# Designing a nanobody against a ribonuclease P protein

A phenylalanine on a beta strand stood at the heart of this site, flanked by a proline-bearing loop and hydrophobic side chains from nearby helices. It belonged to the ribonuclease P protein component of Candidatus Uhrbacteria, possibly represented here by only one domain. All structures and binding effects below were inferred by computation, not observed in experiments.

Target sequence: MLTRPQRLVREEDFTRVYRRGRQARGGWLTLRVGPGLRGQTRFGIVVPNAVVARAVNRNRIRRQLRALIAHEFSTFPNGFDCIFQVHASPPRTMAEIKAEFMQVREKLNRHS

Starting nanobody (VHH): QVQLVQSGGGLVQAGGSLRLSCAASVRVSDLVTIGWYRQAPGKQRELVADINLFGGTNYADSGKGRFTISRDNAKNTVYLQMNRLKPEDTAVYYCHAWINFFTREEAWGQGTQVTVSS

Predicted starting complex, target first:
Amino acid sequence: MLTRPQRLVREEDFTRVYRRGRQARGGWLTLRVGPGLRGQTRFGIVVPNAVVARAVNRNRIRRQLRALIAHEFSTFPNGFDCIFQVHASPPRTMAEIKAEFMQVREKLNRHS
Amino acid sequence: QVQLVQSGGGLVQAGGSLRLSCAASVRVSDLVTIGWYRQAPGKQRELVADINLFGGTNYADSGKGRFTISRDNAKNTVYLQMNRLKPEDTAVYYCHAWINFFTREEAWGQGTQVTVSS
């Protein structure tokens, strides 16, 4: 089922991806892909208060990233857990956010 | 471009065993998945088994408990061990790789006939 990506929620699943996954680091966004459970690939988004202090801004970047994930991962293979982590102040426009999203995707693919 | 070269296959009596091999032109551990599909006459091509870059395996129900996929990273080769073969397993078997996480970039082997007689 690739029309609505499942969410990664459990702490032990995040830890597994951090420990065993591959990562691609951009200017403000890091993508990690690690081993998941059998079945549909799951996605997590991490927006720390220390990086994005206001809740309205955290909610905005979460919504923007979820939209990109839903659109760009429709054919993603099963069995992976993915984490998008905001590690520095994100830009405000969807165009700039998409540019970084695609950059970290491309960096991850350079290993295959 | 990734090339997949298959070997193995052939004719076997029901209850017998075959091992299919697929050699890749790149490191198999760098492929998102590598594995096997099959197509019987008049049917759609279906997944048999694959293994992902983290070592996770996936098996279709039709071969569950009889088929085993394995990977030899030193030889850049993936194997499908097929035991207790049935006439229903008769098909052309194709090695398949998914190359990129986020694009549908794929490679296919040439196909090999497996025929299981009763």

Numbering runs sequentially along each chain rather than following an antibody scheme. That central phenylalanine was target F80, and the nanobody met it with V32 from CDR1, N52, L53 and F54 from CDR2, and F101 from CDR3. All substitutions were in the nanobody, and each design was built on and compared with the reference, meaning the best design so far.

## The phenylalanines of CDR2 and CDR3

The first design combined F54S and F102L. F54 had rested on target V33, G34, P35 and F80, while F102 had nestled among target L31, F73, F76, R105 and L108. Predicted binding was far weaker, and no reliable pose emerged. Losing aromatic surface on two hydrophobic patches was a plausible cause, though the substitutions could not be judged separately.

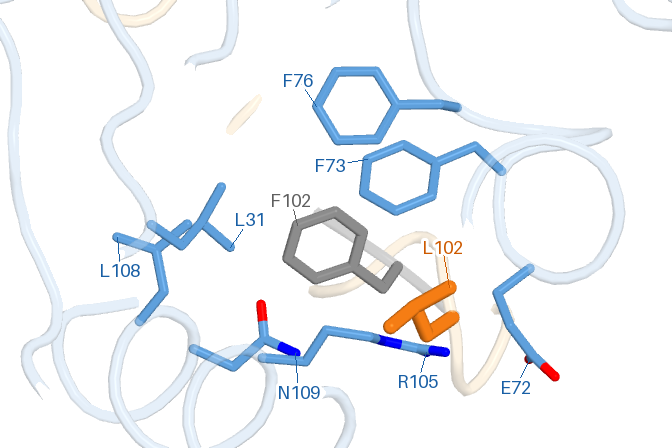
F102L is overlaid on the earlier pose near target L31, F73, F76 and L108, with the old side chain gray, the new one orange and target residues blue. Only one of the repeated predictions is pictured each time, with dashes for its possible hydrogen bonds; the text counts only contacts that most of the models share.

F101K replaced the CDR3 ring that lay against target V33, F76, F80 and L108, at a position whose backbone hydrogen-bonded to target N109. The predicted effect was strongly negative, with no dependable model of the complex. Lysine probably brought a charge into greasy surroundings that offered nothing to neutralize it.

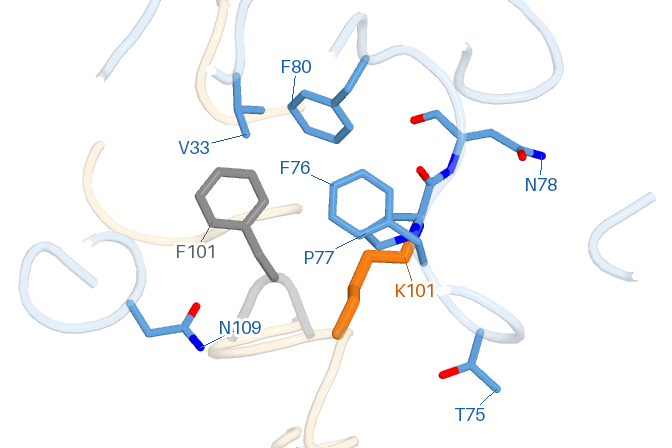
F101K is overlaid on the earlier pose beside target V33, F76, F80 and N109.

N100R and F101P changed that same ring together with its neighbor, which had touched target N109. This design was predicted to bind much more weakly and could not be placed with confidence. Proline lacks both an aromatic ring and a backbone NH, and it restricts loop shape, but the bulky, charged arginine may have contributed too.

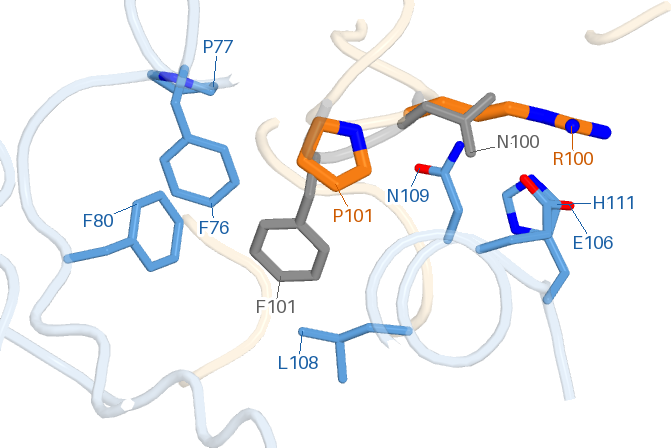
N100R and F101P are shown with target F76, F80, L108 and N109.

F54L, on its own, changed the CDR2 ring covering target V33 through P35 and F80. It was expected to reduce affinity sharply, and the pose became uncertain. Hydrophobicity alone apparently was not enough. Glycine has no side chain, so the strand at target G34 may suit a flat ring better than branched leucine.

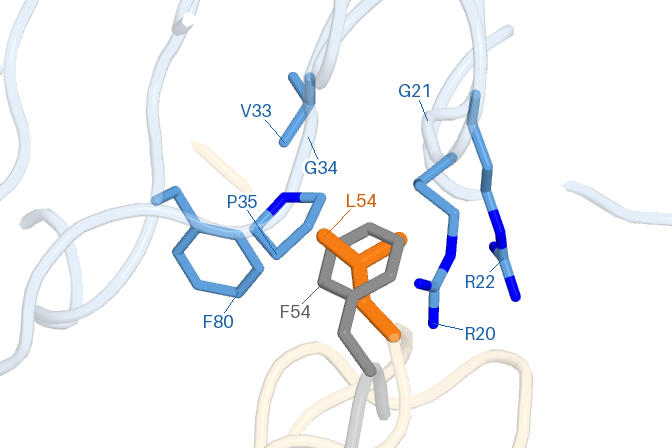
F54L is shown against target V33, G34, P35 and F80.

F54Y with F101S altered both rings that touched target V33 and F80. Predicted binding fell steeply, without a trustworthy pose. Serine gave up most of the hydrophobic surface at 101, which could have sufficed to explain the result, so whether 54 tolerates a tyrosine hydroxyl remained open.

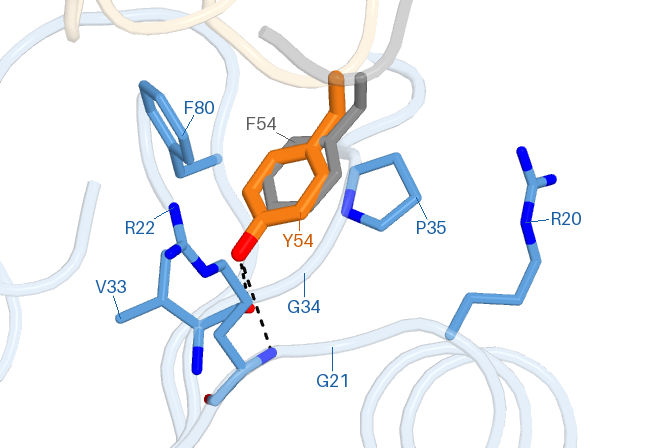
F54Y is shown near target V33, G34, P35 and F80.

F102R exchanged the ring sitting among target L31, F73, F76, R105 and L108. The substitution was expected to hurt badly, and no convincing arrangement was found. Arginine likely suffered from putting a positive charge in a largely nonpolar pocket, right next to target R105.

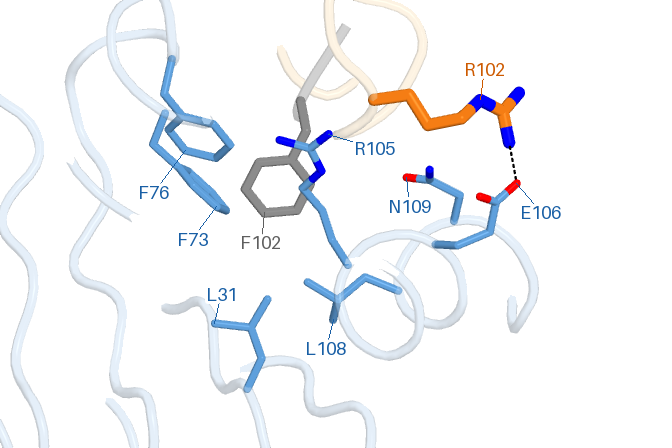
F102R is shown among target L31, F73, F76, R105 and L108.

## Around target F80

L53D and T57N were both in CDR2, where L53 had leaned on target F80 and T57 had only grazed target R38. The predicted effect was negative, and the pose was unreliable. A carboxylate is a poor substitute for leucine against an aromatic face, making L53D the likelier culprit, although it was not tested alone.

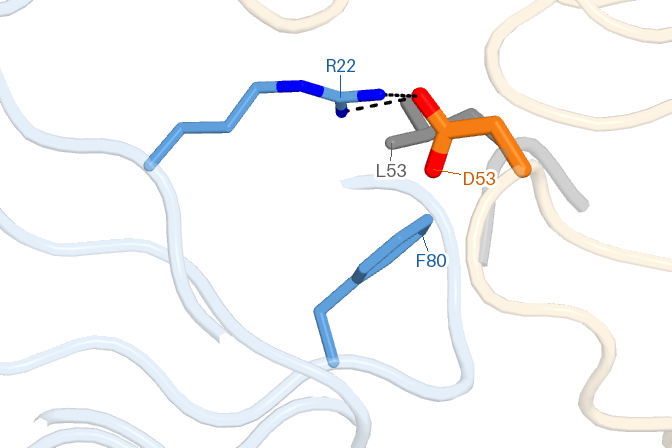
L53D is shown beside target R22 and F80.

F101G removed the side chain that bridged target V33, F76, F80 and L108. The nanobody was predicted to bind more weakly, again with no well-defined pose. Glycine presumably left a cavity and loosened the loop. Without dependable contacts, it was unclear why this penalty was smaller than that of lysine.

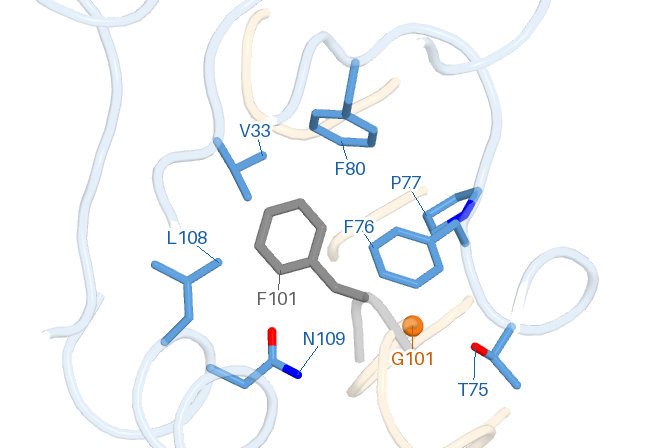
F101G is shown with target V33, F76, F80 and L108.

T33Y changed a CDR1 threonine that had made no consistent contact with the target. Predicted binding was stronger, and this design became the reference. The tyrosine lay against target F80 and hydrogen-bonded to the backbone of target N78, so its longer reach seemed to supply both packing and a polar anchor. Elsewhere, L53 picked up target R22, F54 picked up target G21, and F101 traded target F76 for P77.

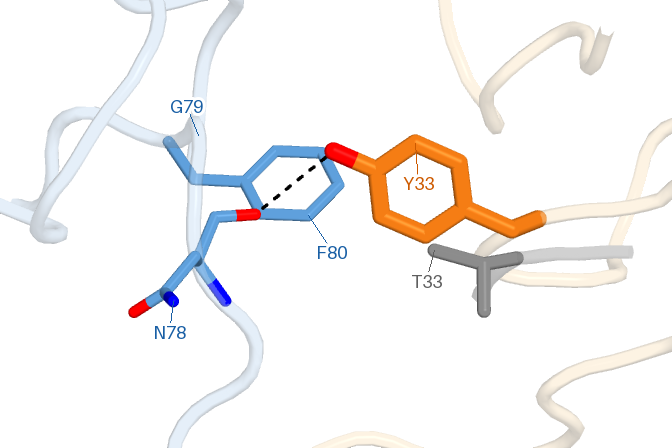
T33Y is shown next to target N78, G79 and F80.

F54I and T103N came next, with Y33 in place. F54 had by then spanned target G21, V33, G34, P35 and F80, whereas T103 in CDR3 had merely brushed target T75. The pair was expected to reduce affinity greatly, and no credible pose remained. The result echoed F54L and fitted a need for a flat ring at 54, though T103N could have shared the blame.

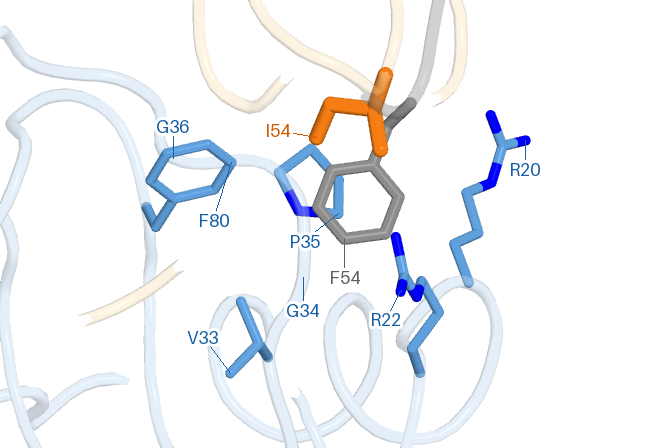
F54I is shown against target V33, G34, P35 and F80.

## CDR3 along the target's loop and helix

W98Q and I99L changed a tryptophan that rested on target P77 and an isoleucine with no lasting target contact. Predicted binding was essentially unchanged, and the reference stayed. Q98 only skimmed target P77, and L99 made no stable contact either. F102, however, gained target P77 and N109, including a backbone hydrogen bond to the latter, which may have offset the lost ring.

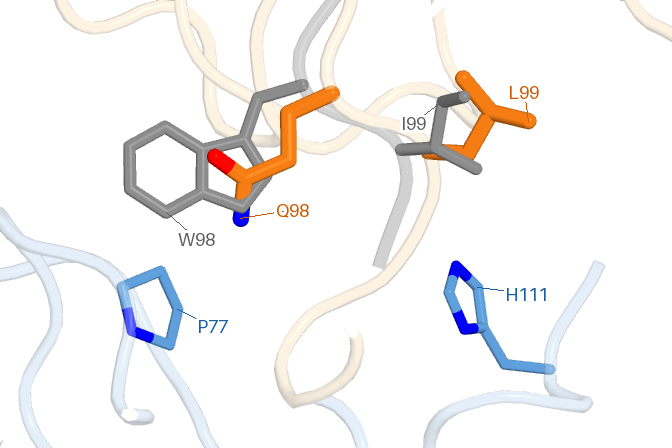
W98Q and I99L are shown near target P77 and H111.

F102W was paired with E106L. In the reference, F102 had touched target L31, F76 and R105, while the nanobody's E106 had no regular partner. The predicted effect was positive, and both substitutions were carried forward. W102 kept those neighbors and added target L108 and N109, while F101 regained target F76 and L53 lost target R22. Since L106 made no persistent contact, fuller packing by the larger ring was the natural explanation, but an indirect effect of removing the glutamate could not be excluded.

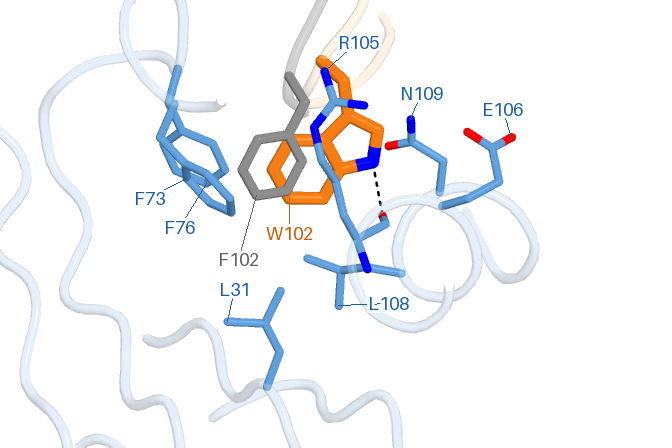
F102W is shown among target L31, F76, R105, L108 and N109.

N58D and F101W changed a CDR2 asparagine lightly touching target R38 and the ring surrounded by target V33, F76, P77, F80 and L108. Together they were expected to leave affinity about where it was, and neither was kept. D58 formed a salt bridge with target R38, and L53 recovered target R22. W101 preserved the packing and the backbone bond to target N109, adding a hydrogen bond to the backbone of target L108. The position therefore seemed to accept another aromatic. Polar contacts often barely repay the cost of shedding water, which might explain the lack of gain.

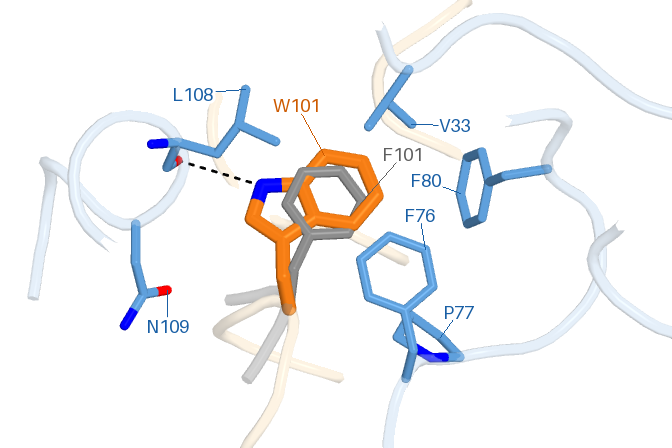
F101W is shown with target V33, F76, P77, F80, L108 and N109.

V32A and N100F altered a CDR1 valine touching target P77 and F80 and the CDR3 asparagine beside target N109. This design was predicted to bind more weakly. A32 still reached target F80 but lost P77, and F100 contacted target L108 in place of N109. Either thinner packing at 32 or awkward bulk at 100 could have been responsible.

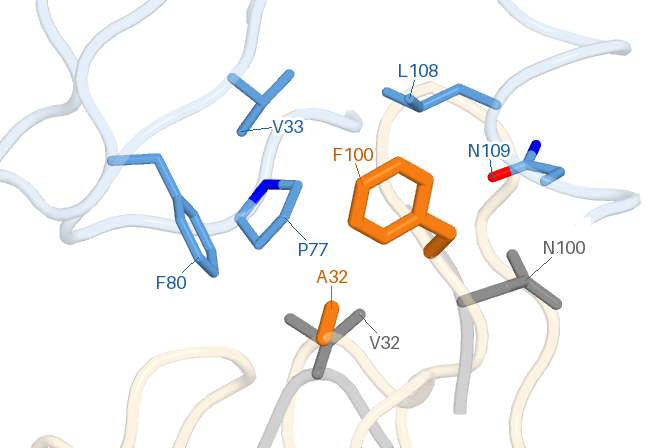
V32A and N100F are shown near target P77, F80, L108 and N109.

## The polar rim

G56D in CDR2 and T103S in CDR3 replaced residues that had no steady hold on the target in the reference. The combination was expected to enhance affinity and became the new reference. D56 made only glancing contact with target R20 and P35, S103 had no consistent partner, and the nanobody's D30 now touched target H111. An acid near an arginine-rich edge might have improved the electrostatics, but the contacts did not really explain the gain or assign it to either substitution.

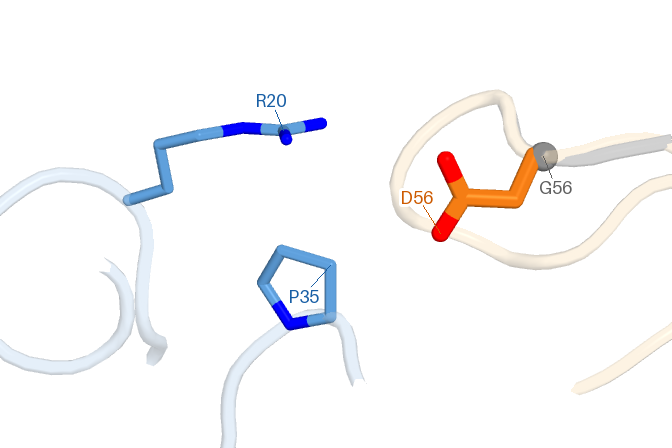
G56D is shown near target R20 and P35.

W98N and N100A removed the ring on target P77 and an asparagine that by then both touched target N109 and hydrogen-bonded to target H111. The predicted effect was large and negative. N98 lost touch with the target, and A100 kept only the N109 contact. CDR1 also slipped: D30 left target H111, V32 left target P77, and Y33 lost its hydrogen bond to target N78. The damage thus seemed to come from a wider shift in how the loops sat.

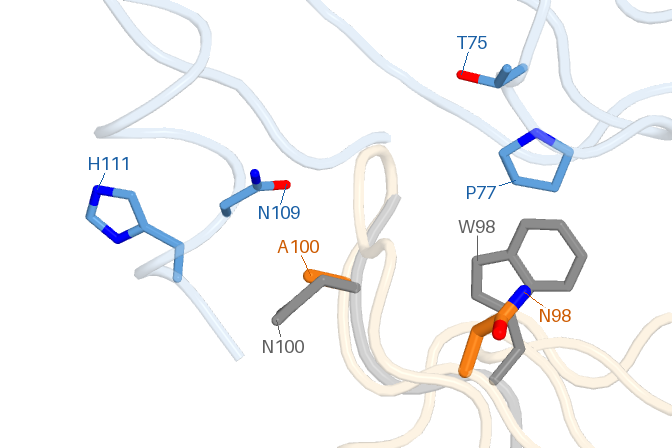
W98N and N100A are shown with target T75, P77, N109 and H111.

N58T changed a residue that, in this reference, lay against target R38 and hydrogen-bonded to it. Predicted binding was about the same, so the substitution was not adopted. T58 scarcely reached the arginine, and D30 lost target H111. As with N58D, the details of this peripheral contact appeared to matter little.

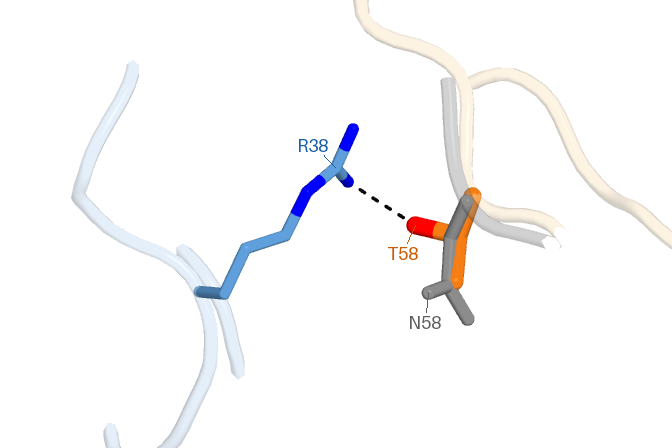
N58T is shown beside target R38.

N100A and E105T replaced the asparagine contacting target N109 and H111 and a CDR3 glutamate with no stable target contact. They were expected neither to help nor to hurt, leaving the reference in place. A100 just brushed target N109, and T105 found no lasting partner. The hydrogen bond to target H111 therefore looked dispensable. That cast suspicion on W98N in the earlier pair, although glutamine had been tolerated at 98 alongside I99L in an older reference.

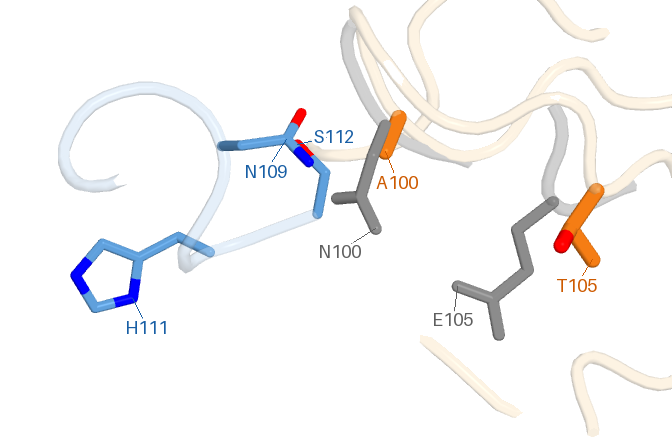
N100A and E105T are shown near target N109, H111 and S112.

## What this target wants from a binder

The best design overall carried T33Y, G56D, F102W, T103S and E106L. It was predicted to bind far more tightly than the starting nanobody, with moderate confidence in the modelled interface.

Final sequence: QVQLVQSGGGLVQAGGSLRLSCAASVRVSDLVYIGWYRQAPGKQRELVADINLFGDTNYADSGKGRFTISRDNAKNTVYLQMNRLKPEDTAVYYCHAWINFWSRELAWGQGTQVTVSS

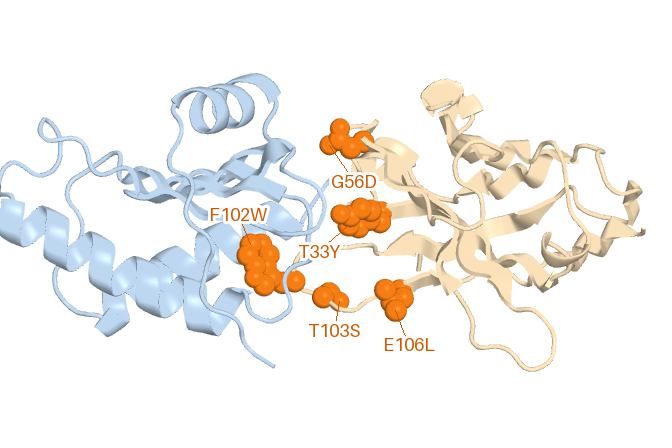
The whole final complex is shown with the target pale blue, the nanobody pale orange and the side chains that differ from the start as orange spheres.

The predictions favored a core of aromatic side chains. In the nanobody, that meant phenylalanine at 54 over target G34 and P35, phenylalanine or tryptophan at 101 between target F76, F80 and L108, and a large ring at 102. In the final model, W102 lay among target L31, F73, F76, R105 and L108 and hydrogen-bonded to the backbone of target E72. Tyrosine at 33, which joined target F80 to the N78 backbone, was the only predicted gain traced to a single substitution.

The nanobody's V32, L53 and W98 looked worth keeping as hydrophobic cover for target P77 and F80, though that evidence came from paired substitutions. The rim seemed more forgiving, with small polar residues acceptable at 58 and asparagine or alanine at 100. Acids plausibly suited the basic edge, where the nanobody's D30 formed a salt bridge with target R22 and D56 had come near target R20. Framework K64 sat close to the like charge of target R38, but changing it was never tested.

Above all, the predictions argued against positive charges at 101 or 102, stripping the ring from 101, and swapping the ring at 54 for a branched aliphatic side chain.